The target is a cohesin domain-containing protein from a Candidatus Kaiserbacteria bacterium.

Target sequence: MNTHKLKLAALLFAFYALWTPQSSEAYFTTDQQAYKLTDTTALFTITYRFGLEKRDVYMPIGALRDSADADALILTYQLLSDNKPIDNSITNGLVLTKDTNVTIINNTYHVPAGSSATFTLYVLTTLTDTAATNDDLSVLVTQLPFVMKTDELTIDAHLNPSELQYYHTPAITF

Starting minibinder: DKVAEMLKELIKDMKKLKGYDDPELVNYIKAVNFLKVAIAAAKGVNEELTEELTELYNFYKKRLDEKQ

Every structure and binding outcome here comes from a computer prediction, and none has been measured.

The first trial makes two substitutions in the binder, Glu24→Leu/Ala38→Glu, and predicted binding is sharply reduced. Glu24, in a loop, originally rests against the target's Asn107, while Ala38, in the second helix, just grazes the target's Leu124. The variant cannot be placed on the target with any confidence. A charge beside that leucine may be costly, but either substitution could be responsible, and neither is kept.

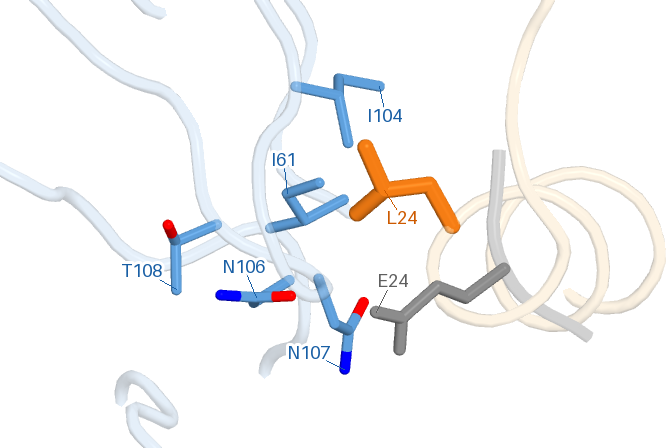
Glu24→Leu, laid onto the earlier design's pose near the target's Ile104 and Asn107, with the old side chain gray, the new one orange and target residues blue. Only one of the repeated predictions is pictured each time, with dashes for its possible hydrogen bonds; the text goes by what most predictions agree on, which may be fewer bonds.

Lys16→Val, in the first helix, comes out ahead in the prediction. The lysine lies against the target's Lys98 and Thr100, and valine keeps the Lys98 contact. Removing a positive charge from beside another plausibly relieves repulsion. This variant becomes the parent sequence, from which the following substitutions are made.

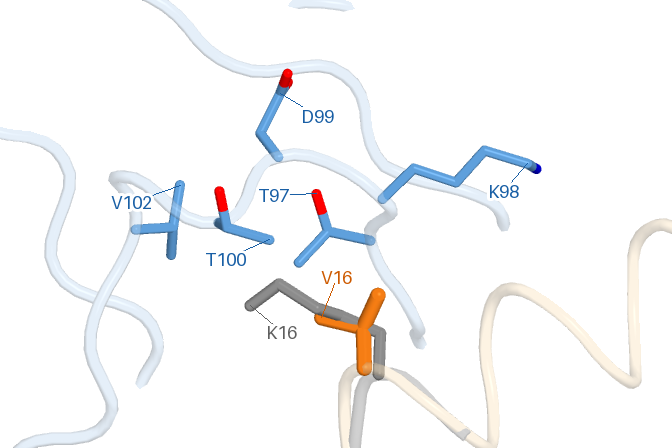
Lys16→Val beside the target's Lys98 and Thr100.

Lys30→Ser is predicted to be harmful. From the second helix, the lysine reaches the target's Gly62 and Leu94, whereas serine only brushes Leu94. The hydrocarbon stretch of a lysine can cover a hydrophobic neighbor, and serine is probably too short to do so. Lys30 stays.

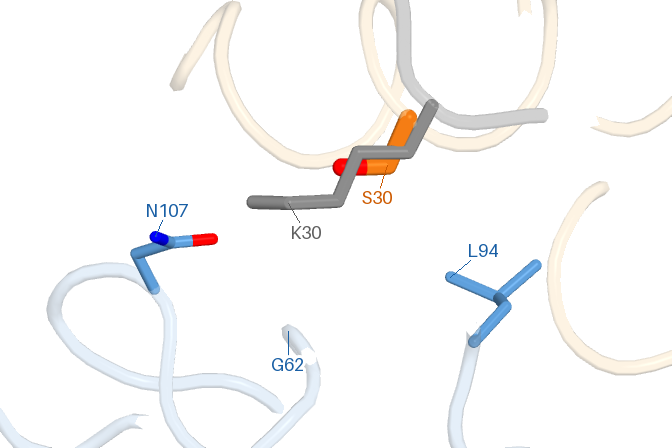
Lys30→Ser with the target's Gly62 and Leu94.

With Lys12→Asn, predicted binding is reduced. This first-helix lysine lies against the target's Lys98, which the shorter asparagine hardly reaches. Lost contact may contribute, as may asparagine's weaker tendency to form a helix. The substitution is dropped.

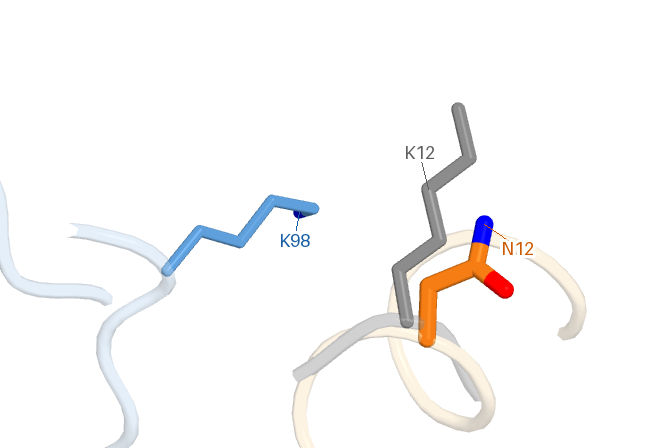
Lys12→Asn next to the target's Lys98.

The pair Tyr20→Phe/Ala38→Val improves predicted binding. In the binder's loop, Tyr20 hydrogen-bonds to the target backbone at Asp99 and Val102 and contacts Val102 and Ile104. Phenylalanine gives up the hydrogen bonds but retains those contacts and adds the target's Thr97 and Tyr109. Meanwhile, Val38 settles against the target's Leu124, which alanine scarcely reached.

Both substitutions add nonpolar packing, which may outweigh the loss of contacts elsewhere with the target's Thr41, Gly62 and Asn107. Their contributions cannot be separated, and both enter the parent sequence.

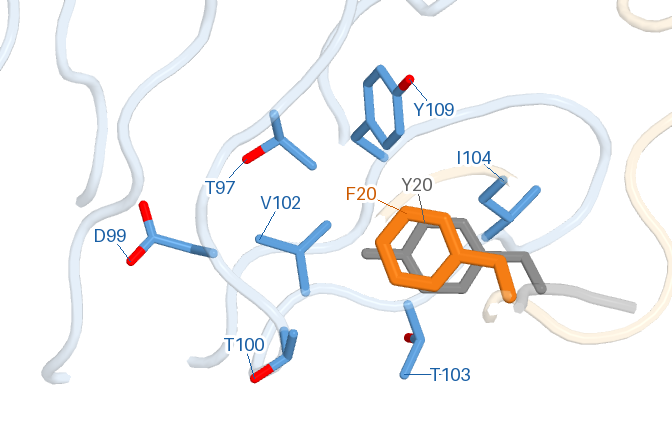
Tyr20→Phe among the target's Thr97, Val102, Ile104 and Tyr109.

Leu17→Phe, in the first helix, is predicted to be helpful. Leucine contacts only the target's Leu96, while the larger ring also reaches Ile104 and Tyr109, the same residues that the binder's Phe20 touches. The two rings seem to cover this hydrophobic patch more fully, although neighboring binder residues lose some contacts, including that of Phe20 with Val102. Phe17 is carried forward.

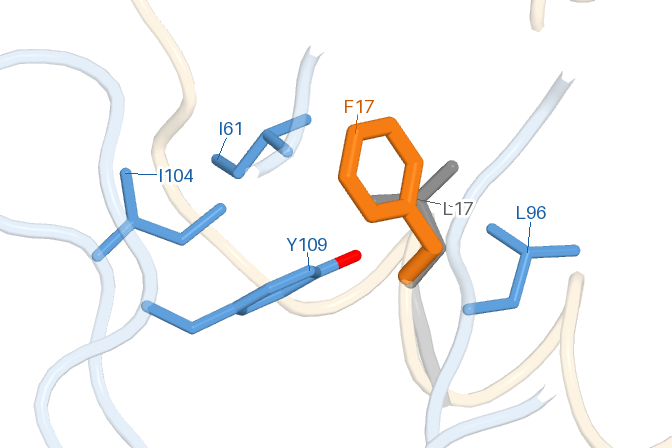
Leu17→Phe with the target's Leu96, Ile104 and Tyr109.

Leu10→Glu/Phe34→Asn comes out far behind in the prediction. In the parent sequence, Leu10 leans on the target's Tyr122, and Phe34, in the second helix, sits among the target's Leu43, Asn92, Leu94, Tyr122 and Leu124. The binder now adopts a different pose. Glu10 finds no stable partner, and Asn34 hydrogen-bonds to Asn92 while keeping only Leu94 of its hydrophobic neighbors. Polar groups appear ill suited to this largely nonpolar surface, though the pair does not show which matters more. Both are discarded.

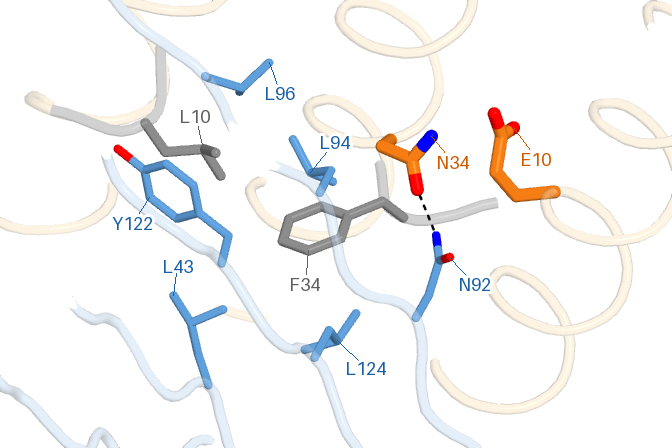
Leu10→Glu/Phe34→Asn with the target's Leu43, Asn92, Leu94, Tyr122 and Leu124.

Glu24→Asn leaves predicted binding essentially unchanged. Asparagine maintains the contact with the target's Asn107 and adds a hydrogen bond to it. Elsewhere, the binder gains contacts with Thr100 and Val102 and loses some with Lys98. A new hydrogen bond need not be a net gain, since both partners could otherwise bond to water. The parent sequence keeps Glu24.

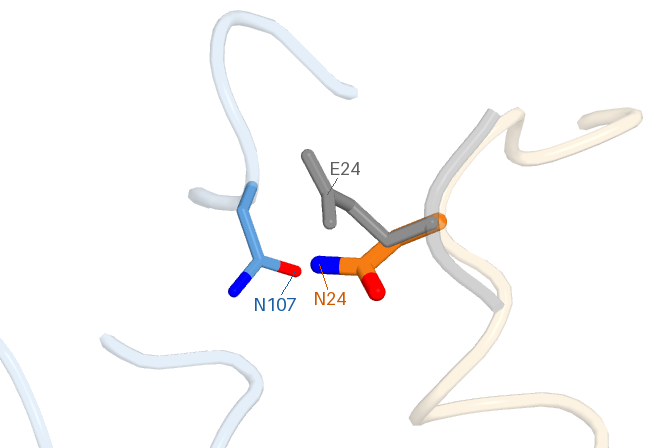
Glu24→Asn beside the target's Asn107.

Phe34→Glu reduces predicted binding drastically, and the pose shifts. Like asparagine before it, glutamate hydrogen-bonds to the target's Asn92 and touches Leu94, but loses Leu43, Tyr122 and Leu124. Here position 34 changes alone, which suggests that a polar bond cannot make up for the ring's broad hydrophobic contact. Phe34 is retained.

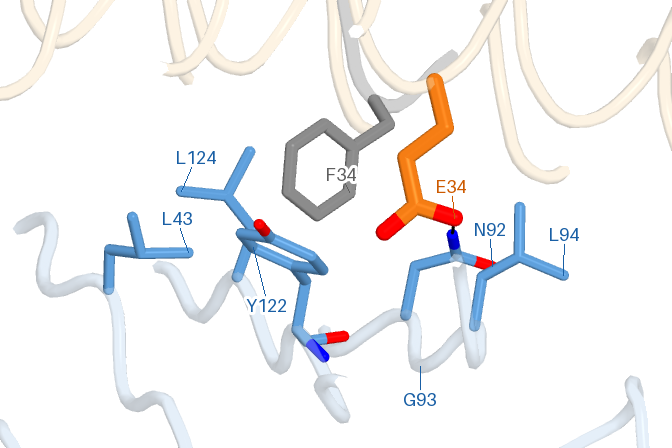
Phe34→Glu among the target's Leu43, Asn92, Leu94, Tyr122 and Leu124.

Phe34→Tyr is predicted to be very harmful. The ring still meets the target's Leu43, Asn92, Tyr122 and Leu124, losing only Leu94, and the binder's Met14 gains a contact with Leu96. Such small differences do not explain so large a drop. One possibility is that the added hydroxyl is crowded, or shielded from water without a bonding partner. Tyrosine is not adopted.

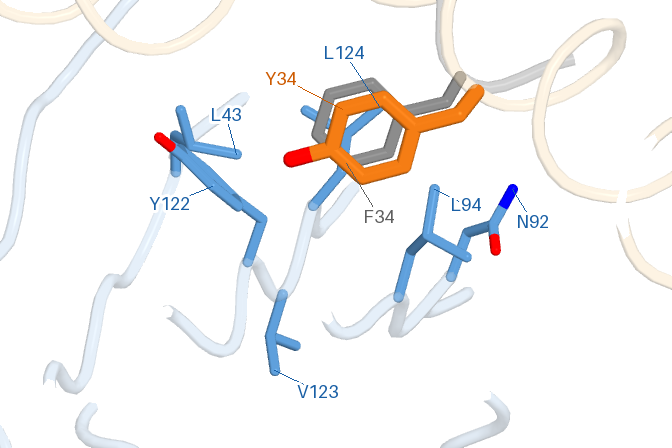
Phe34→Tyr with the target's Leu43, Asn92, Leu94, Tyr122 and Leu124.

Lys12→Glu is predicted to be harmless. Glutamate lies against the target's Lys98 much as lysine does, and no salt bridge appears despite the opposite charges. Taken with the asparagine result, this suggests that length or helix preference matters more here than the sign of the charge. With nothing gained, Lys12 remains.

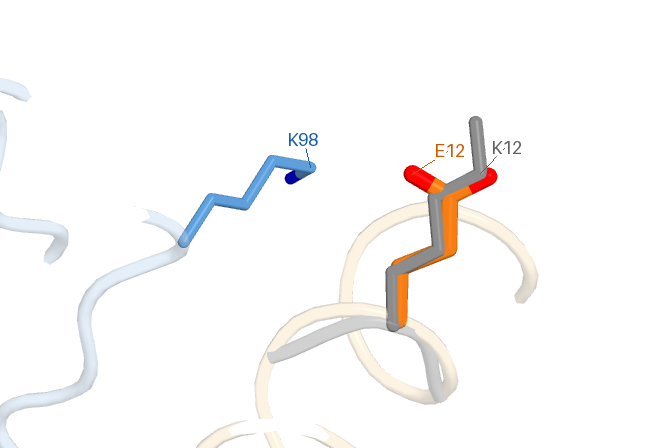
Lys12→Glu next to the target's Lys98.

Val37→Met, in the second helix, comes out behind in the prediction. Methionine keeps valine's contact with the target's Leu124 and extends to Asn92, and contacts appear elsewhere with Leu37, Thr41 and Leu96. However, the binder's Lys30 loses its backbone hydrogen bond to Asn92 and its contact with Leu94, while Val38 comes away from Leu124. The longer side chain may disturb how the helix sits, so valine stays.

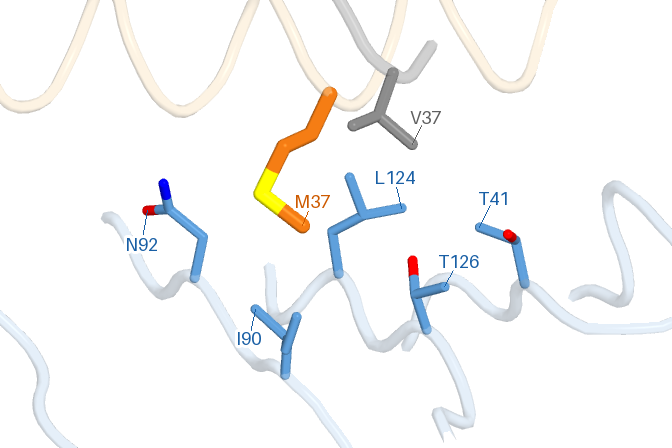
Val37→Met near the target's Asn92 and Leu124.

Predicted binding is reduced by Phe34→Tyr/Ala41→Gly. This time tyrosine touches all the target residues that phenylalanine does, including Leu94. Ala41 rests on the target's Leu37, whereas glycine only skims Leu37 and Thr38. The drop is smaller than with tyrosine alone, perhaps because glycine leaves the helix room to adjust, but that does not show that glycine would help by itself. Neither substitution is kept.

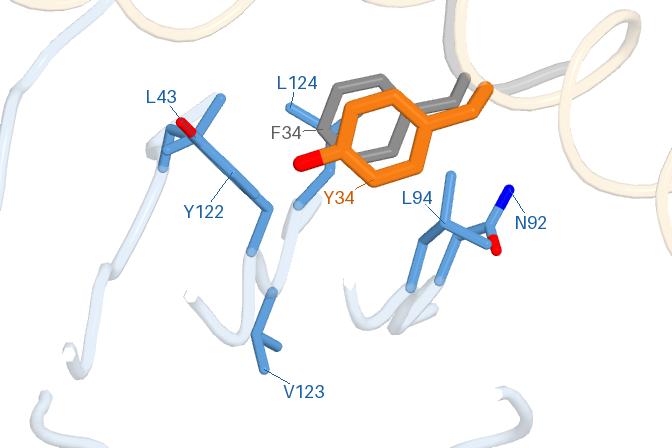
Phe34→Tyr with the target's Leu43, Leu94, Tyr122 and Leu124.

Leu10→Val makes no appreciable difference to predicted binding. The smaller side chain still reaches the target's Tyr122. The binder's Met14 picks up Leu96, while its Val3 loses Tyr35 and its Phe34 loses Asn92. Either branched hydrophobic residue seems adequate here, and the parent sequence keeps leucine.

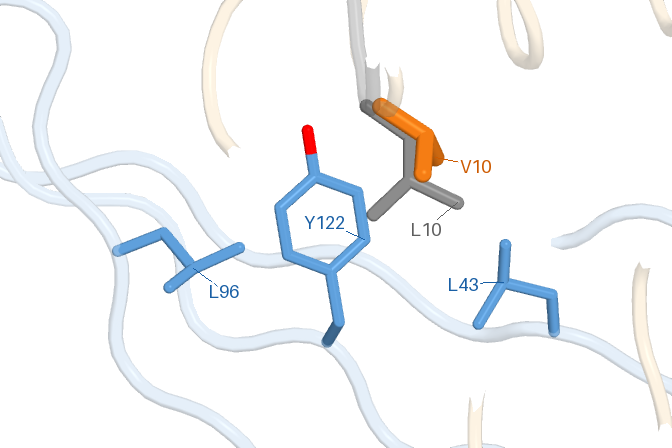
Leu10→Val beside the target's Tyr122.

With Asp13→Gln, predicted binding is about the same. This first-helix aspartate contacts the target's Leu96, forms a salt bridge with Lys98 and hydrogen-bonds to Tyr122. Glutamine cannot form the salt bridge, but it keeps the Tyr122 bond, adds one to Thr120 and touches Thr97. The binder's Glu9 and Lys12 also let go of Lys98. Gains and losses appear to balance, and Asp13 stays.

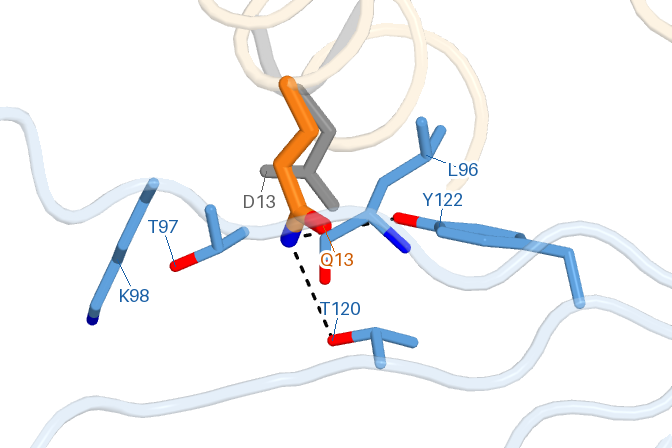
Asp13→Gln with the target's Leu96, Thr97, Lys98, Thr120 and Tyr122.

The best design overall carries Lys16→Val/Leu17→Phe/Tyr20→Phe/Ala38→Val. It comes out far ahead of the starting binder in the prediction, and its interface is modelled with confidence.

Final sequence: DKVAEMLKELIKDMKVFKGFDDPELVNYIKAVNFLKVVIAAAKGVNEELTEELTELYNFYKKRLDEKQ

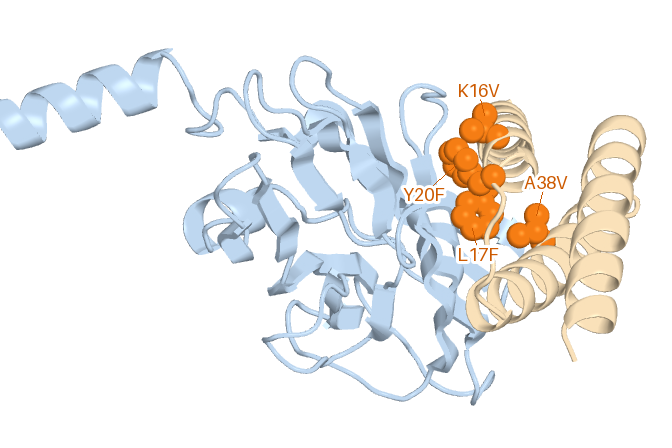
The whole final complex, with the target pale blue, the binder pale orange and the side chains that differ from the start as orange spheres.

The predictions favor a binder that covers two hydrophobic patches on this target. The patch formed by Leu43, Leu94, Tyr122 and Leu124 is best served by phenylalanine at binder position 34, with leucine or valine at 10 and compact valines at 37 and 38. The patch formed by Leu96, Ile104 and Tyr109 suits phenylalanines at binder positions 17 and 20, although Phe20 and Val38 were only tested together.

Around these patches, the predictions favor a long lysine at binder position 30, lysine or glutamate at 12, and valine over lysine at 16, beside the target's Lys98. Position 13 accepts aspartate or glutamine as a partner for the target's Tyr122, and position 24 accepts glutamate or asparagine. They argue against shortening 30 to serine or 12 to asparagine, lengthening 37 to methionine, and combining Leu24 with Glu38. Above all, they disfavor a polar group at position 34, even the hydroxyl of a tyrosine.